Side-chain substitutions in a nanobody against an HD/PDEase domain protein

The surface covered by the nanobody was mostly helical, a patch of hydrophobic side chains accompanied by charged residues and short stretches of loop. It belonged to an HD/PDEase domain-containing protein from a marine sediment metagenome. All structures and binding effects described here were model predictions, and experiments might show otherwise.

Target sequence: MIQVDRARALAQIAHAGQKYGKEDYFEAHVSEVARRVEKATKHVYGSDHVIVAYLHDIVEDTAVTLDHLVDFGFGPEIVKSVDALTRRTGEEYFDYIERVKADDRFAPFVKYCDLEANINRNTKPSLIERNKKALDILHHAMTW

Starting nanobody: EVQLVESGGGLVQAGGSLRLSCVASGITISLEFTAWYRQPPGNERDWVATIVGGKIRNADSVKGRFTVSRDNAKNTLYLQMNSLEPEDTATYYCWDAFTFIWGQGTLVTVSS

In silico complex, binder last:
Amino acid sequence: MIQVDRARALAQIAHAGQKYGKEDYFEAHVSEVARRVEKATKHVYGSDHVIVAYLHDIVEDTAVTLDHLVDFGFGPEIVKSVDALTRRTGEEYFDYIERVKADDRFAPFVKYCDLEANINRNTKPSLIERNKKALDILHHAMTW
Amino acid sequence: EVQLVESGGGLVQAGGSLRLSCVASGITISLEFTAWYRQPPGNERDWVATIVGGKIRNADSVKGRFTVSRDNAKNTLYLQMNSLEPEDTATYYCWDAFTFIWGQGTLVTVSS
Repeated sequence: MIQVDRARALAQIAHAGQKYGKEDYFEAHVSEVARRVEKATKHVYGSDHVIVAYLHDIVEDTAVTLDHLVDFGFGPEIVKSVDALTRRTGEEYFDYIERVKADDRFAPFVKYCDLEANINRNTKPSLIERNKKALDILHHAMTW
Repeated sequence: EVQLVESGGGLVQAGGSLRLSCVASGITISLEFTAWYRQPPGNERDWVATIVGGKIRNADSVKGRFTVSRDNAKNTLYLQMNSLEPEDTATYYCWDAFTFIWGQGTLVTVSS
């Protein structure tokens, strides 16, 4: 509960002023991913998936570091999953997806919801196809 | 106990400048995760600027006119406000995401 509020607050100010198309990035993307994750997990898992959802782009797209997340009080499994969700410079996309899949906690499901949200907004056929392939890879990991 | 105290507000003519301060006291890790908001009379609070991990972002309405800075030795966040317009009239608040604490606000009035 309090950790979800902390994650939301940090993500809101860290992404402030960023855009997703013409919309506010935090409201249109980060919050939407968190909503999808919360809807799917609230009766099955605790709140840690929702915490990771709020934080999933924070290291990649903002000045927030993994060390900042530790200092902010997030547990090691949350920080590990955020790290897994953070694509490295020069990392091939499907190598990144395989690294996300290998996270044994929160990252695969959060990324699945992230990709679903992105597909609903993308119009480029090559991005839609790439994202559908990534969804397939992650779906098989989550059906076990 | 952690507190945020804004100061530096006042009456200024259009085109003028003010520097607002936000001083943190008590147990605080840093002002690295803070924001400035403002509430114009009769309106909702509006985002003005953030500082997160040393990176500063400003709302479009104040870009180029307002600058955020920090003095870690004094646990103080600053908002330098230049080229003030009557539309900048508001109570200005600092807010810390780490502690969830708002300051009490400092009033800025910009006259024609």

Residues are numbered sequentially along each chain, not by an antibody scheme, and belong to the nanobody unless assigned to the target. The starting design used all three binding loops. Phe33 in CDR1 lay against target Leu10, His68 and Phe72, while Thr50 and Val52 in CDR2 met target Ile13. In CDR3, Trp95, Ala97 and Phe100 lined the helical stretch from target Asp5 to Ile13, and Phe98 touched target Phe72.

Given Gly53→Arg + Phe98→Ile, the first mutant was expected to fall far short of the starting design in binding. Gly53 in CDR2 had only grazed target Ala63 and His68, and Phe98 had set its ring against target Phe72. The mutant could not be placed reliably on the target. Crowding by arginine and loss of the aromatic contact were both plausible causes.

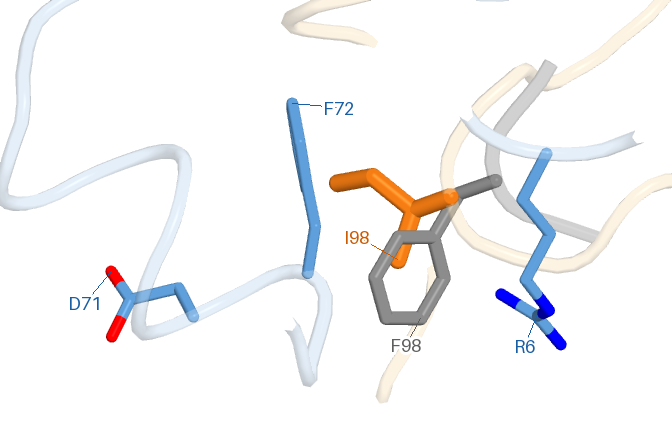
Phe98→Ile beside target Arg6, Asp71 and Phe72, with the old side chain gray, the new one orange and target residues blue. In every panel, a dashed line is a polar contact in that particular model; the discussion ignores those that don't recur across predictions.

In the Ile29→Ser + Phe33→Tyr mutant, predicted recognition of the target was about unchanged. Position 29 in CDR1 made no lasting target contact as either isoleucine or serine. Tyr33 kept the neighbors of Phe33, while Arg57 in CDR2 traded contact with target Gln18 for a hydrogen bond to the backbone of target Ala16. The starting design was retained.

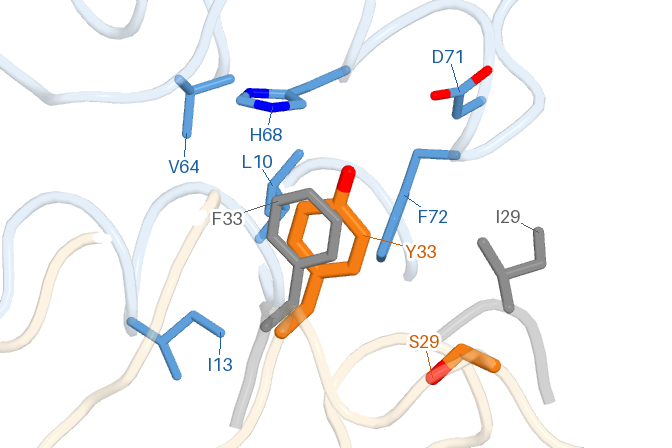
Ile29→Ser + Phe33→Tyr, with target Leu10, His68 and Phe72.

In terms of predicted binding, Phe33→Tyr + Val52→Trp was a long step backward from the starting design. No dependable complex emerged. Val52 had fitted against target Ile13 and Ala14, where a bulky indole may have lacked room, although tryptophan was not tested alone.

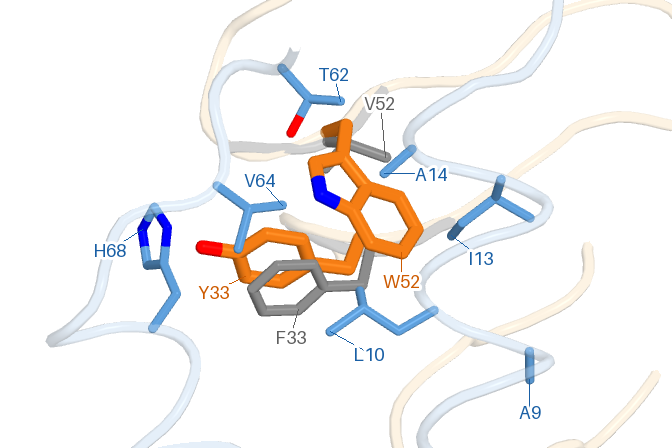
Phe33→Tyr + Val52→Trp laid onto the earlier design's pose, near target Leu10, Ile13, Ala14 and Val64.

On its own, Phe33→Tyr seemed to help modelled binding. The ring stayed against target Leu10 and Phe72 but left target His68. Elsewhere, Arg57 gained hydrogen bonds to the backbone of target Ala14 and Ala16, and Phe98 came to rest against target Arg6. The new hydroxyl had no evident partner, so the benefit may have come from a subtle reseating of the nanobody. By comparison, Ser29 had apparently offset this gain earlier. The Tyr33 mutant became the best design so far.

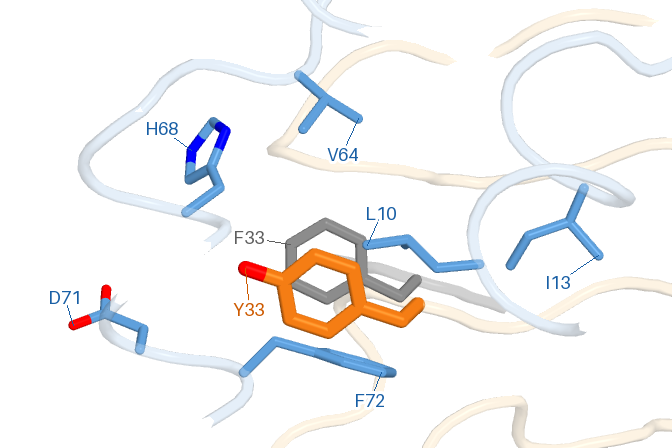
Phe33→Tyr among target Leu10, His68, Asp71 and Phe72.

The predicted effect of Phe98→Glu was weaker binding than that of the best design so far. Glutamate preserved a backbone hydrogen bond to target Arg6 and the contact with target Phe72, but no longer lay against the arginine. Despite the opposite charges, no salt bridge appeared, suggesting that a flat ring was more useful here than a negative charge.

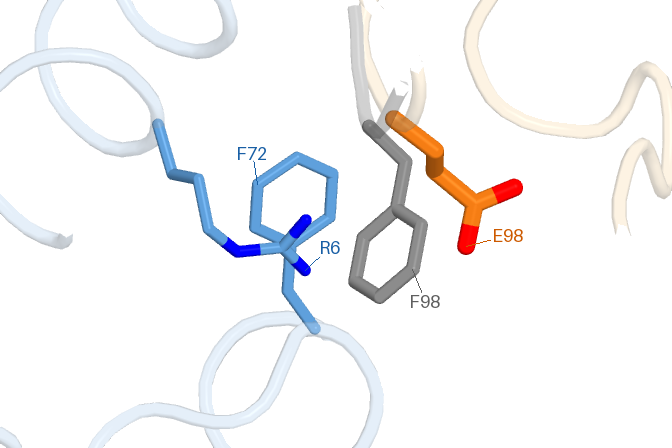
Phe98→Glu with target Arg6 and Phe72.

Given Tyr33→Phe + Phe98→Trp, the next mutant was expected to bind less well than the best design so far. Phe33 regained target His68. Trp98 kept the backbone hydrogen bond and touched target Phe72, but leaned on target Asp71 instead of Arg6, and Phe100 lost target Ile2. Because a favorable substitution was undone at the same time, the decline could not be assigned to tryptophan.

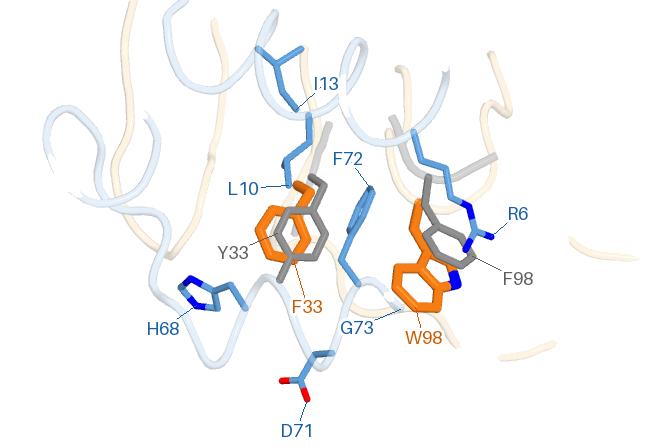
Tyr33→Phe + Phe98→Trp with target Arg6, Leu10, His68, Asp71 and Phe72.

In the Phe100→Trp mutant, computed recognition was far poorer. Phe100 had nestled among target Ile2, Asp5, Arg6 and Ala9, whereas the mutant found no convincing placement. Both side chains are aromatic, so the size or shape of the indole was probably the difficulty.

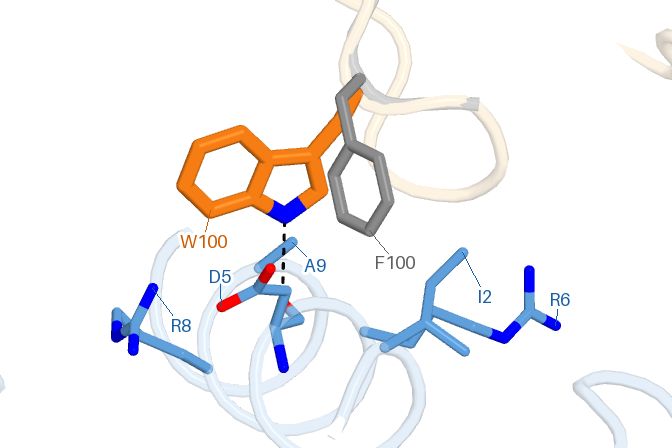
Phe100→Trp with target Ile2, Asp5, Arg6 and Ala9.

For predicted binding, Tyr33→Ile was a large setback. The tyrosine had covered target Leu10 and Phe72, and without it the bound arrangement became uncertain. Isoleucine is hydrophobic but shorter and branched, which suggested that this site needed the reach and flat face of a ring.

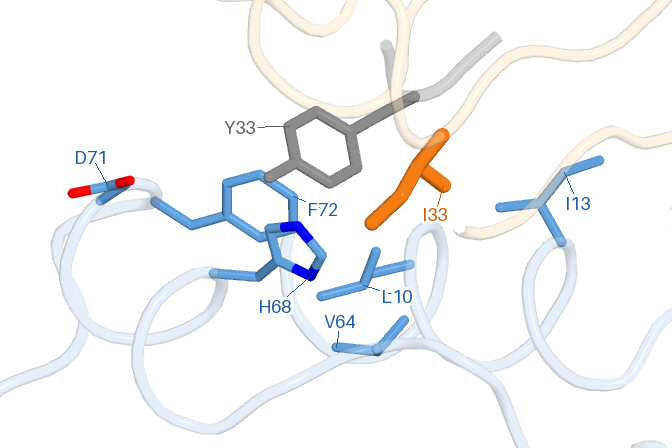
Tyr33→Ile with target Leu10, His68 and Phe72.

The Thr34→Tyr + Arg57→Gly change seemed to hurt modelled binding severely. Thr34 in CDR1 had only brushed target Ile13, while Arg57 had bonded to the backbone of target Ala14 and Ala16. The mutant gave no trustworthy complex, and the added bulk, the lost hydrogen bonds or both could have been responsible.

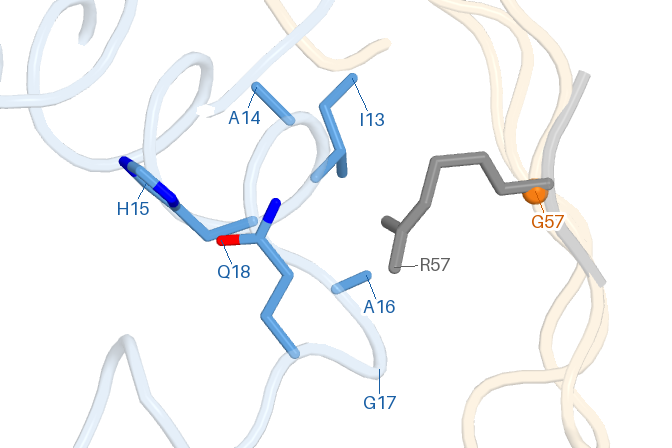
Arg57→Gly laid onto the earlier design's pose, beside target Ile13 through Gln18.

The expected effect of Thr34→Ala + Phe98→Tyr was stronger binding. Ala34, like threonine, scarcely reached target Ile13. Tyr98 retained the contacts of phenylalanine and added a hydrogen bond to target Arg6, as a hydroxyl on the same ring allows. Tyr33 now bonded to target Asp71 and Thr50 to the backbone of target Ile13, although Glu32 came near the like charge of target Asp71. Neither substitution could be credited separately, and both joined Tyr33 in the best design so far.

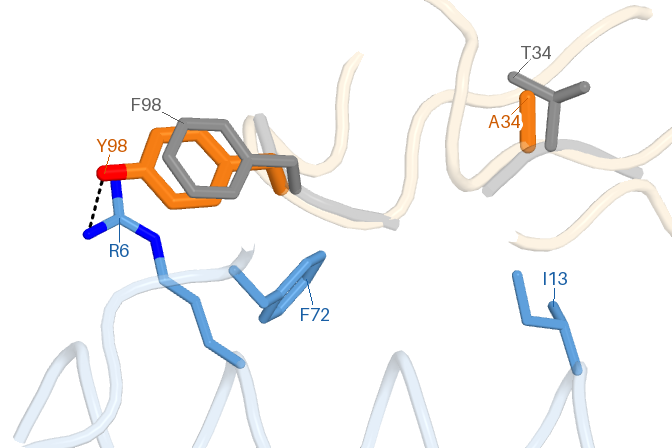
Thr34→Ala + Phe98→Tyr with target Arg6, Ile13 and Phe72.

Given Gly53→Val, the mutant was expected to fall short of this new design in binding. Valine made fuller contact with target Ala63 and His68, and Val52 and Arg57 picked up contacts between target Ala14 and Gln18. However, Val52 left target Val64, and Tyr33 lost its bond to target Asp71. A side chain at position 53 may have displaced its neighbors, consistent with the earlier mutant containing Arg53.

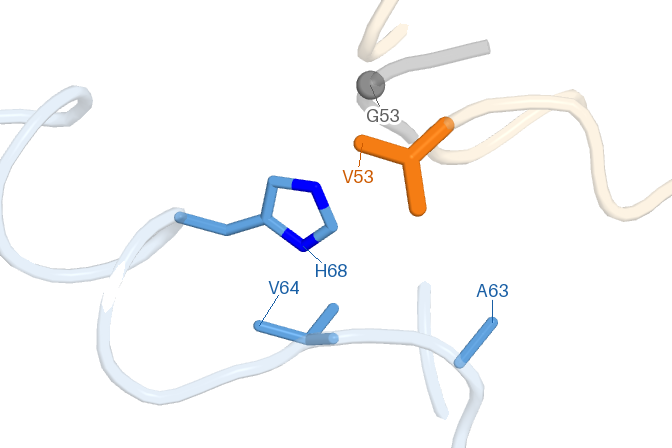
Gly53→Val with target Ala63, Val64 and His68.

In the Tyr33→Phe mutant, predicted recognition was much poorer. Removing the hydroxyl abolished the hydrogen bond to target Asp71, and the ring lost target Leu10. Arg57 also gave up its bond to target Ala14, and Ala97 its contact with target Ala9. The hydroxyl appeared to matter more than when first introduced, perhaps because it had since acquired a partner.

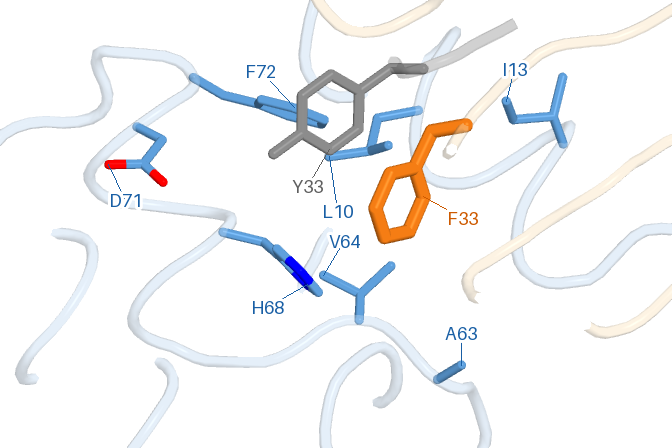
Tyr33→Phe with target Leu10, His68, Asp71 and Phe72.

In terms of computed binding, Ala97→Val was a major step backward. Alanine had touched target Ala9, and valine reached target Leu10, Ile13 and Phe72 as well. More contact need not mean a better fit, and the branched side chain probably crowded a space suited to a methyl group.

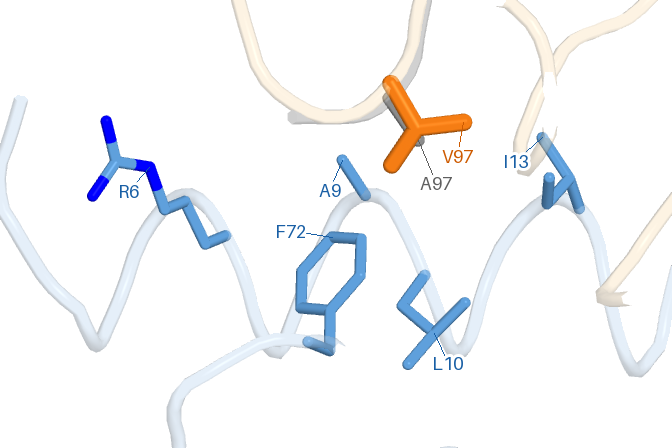
Ala97→Val with target Ala9, Leu10, Ile13 and Phe72.

The Thr99→Leu change in CDR3 seemed to hurt predicted binding. Neither side chain held steadily to the target, yet Tyr98 lost its added hydrogen bond to target Arg6, and Phe100 lost target Ile2 and Arg6. The effect was presumably indirect, through the shape of the loop.

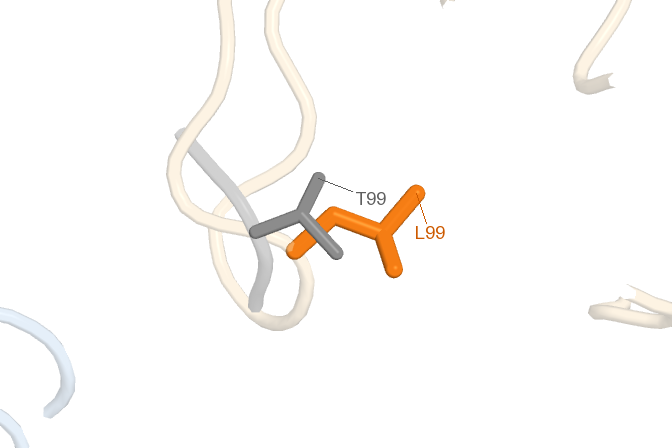
Thr99→Leu, with no target residue close enough to be drawn.

The predicted effect of Arg57→His was that binding grew stronger. Histidine preserved the hydrogen bonds to the backbone of target Ala14 and Ala16 and also rested against that Ala14, while Ala97 gained contact with target Phe72. A compact ring may have supplied the same polar interactions with a closer fit than flexible arginine. The substitution was kept.

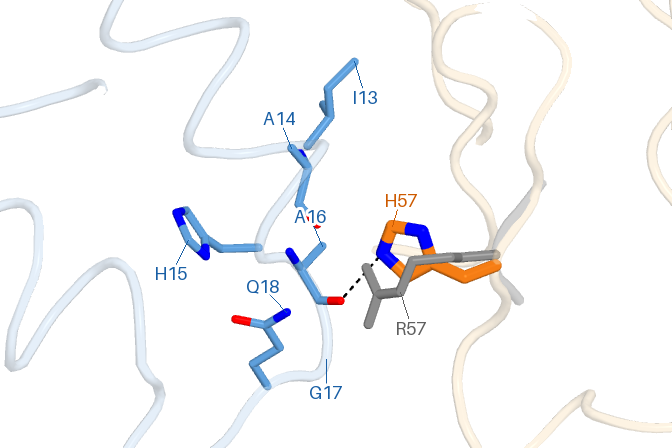
Arg57→His beside target Ala14, His15, Ala16 and Gly17.

The best design overall carried Phe33→Tyr + Thr34→Ala + Arg57→His + Phe98→Tyr. It was predicted to bind far better than the starting nanobody, with a confidently modelled interface.

Final nanobody: EVQLVESGGGLVQAGGSLRLSCVASGITISLEYAAWYRQPPGNERDWVATIVGGKIHNADSVKGRFTVSRDNAKNTLYLQMNSLEPEDTATYYCWDAYTFIWGQGTLVTVSS

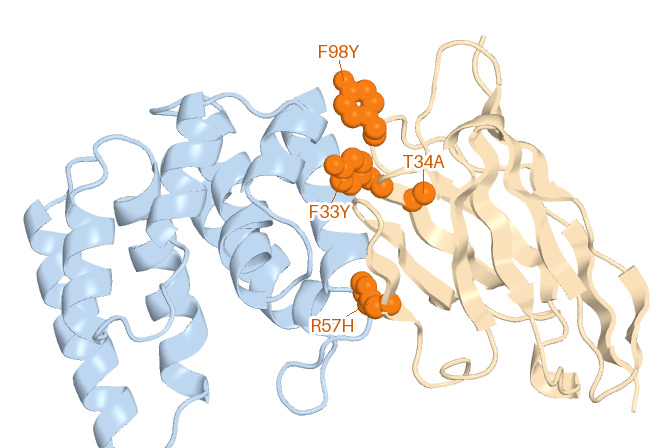
The final complex, with the target pale blue, the nanobody pale orange and side chains that differ from the start as orange spheres.

For this target, the predictions favored rings that could also form hydrogen bonds. Tyr33 covered target Leu10, His68 and Phe72 while bonding to target Asp71, and His57 engaged the backbone of target Ala14 and Ala16. Tyr98, introduced together with the small Ala34, joined target Arg6 and Phe72. Phe100 lay along the target's first helix, while Trp47 in the framework and Thr50 and Trp95 in the loops, none of them varied, covered target Ala9, Ile13, Ala16 and Gly17.

The predictions disfavored losing the ring at positions 33 and 98 or the hydroxyl at 33. They also disfavored enlarging Gly53, Ala97, Phe100 and possibly Val52, or placing leucine at position 99. The preferred binder kept small residues where space appeared tight and placed polar rings where the target offered both a surface and a hydrogen-bonding partner.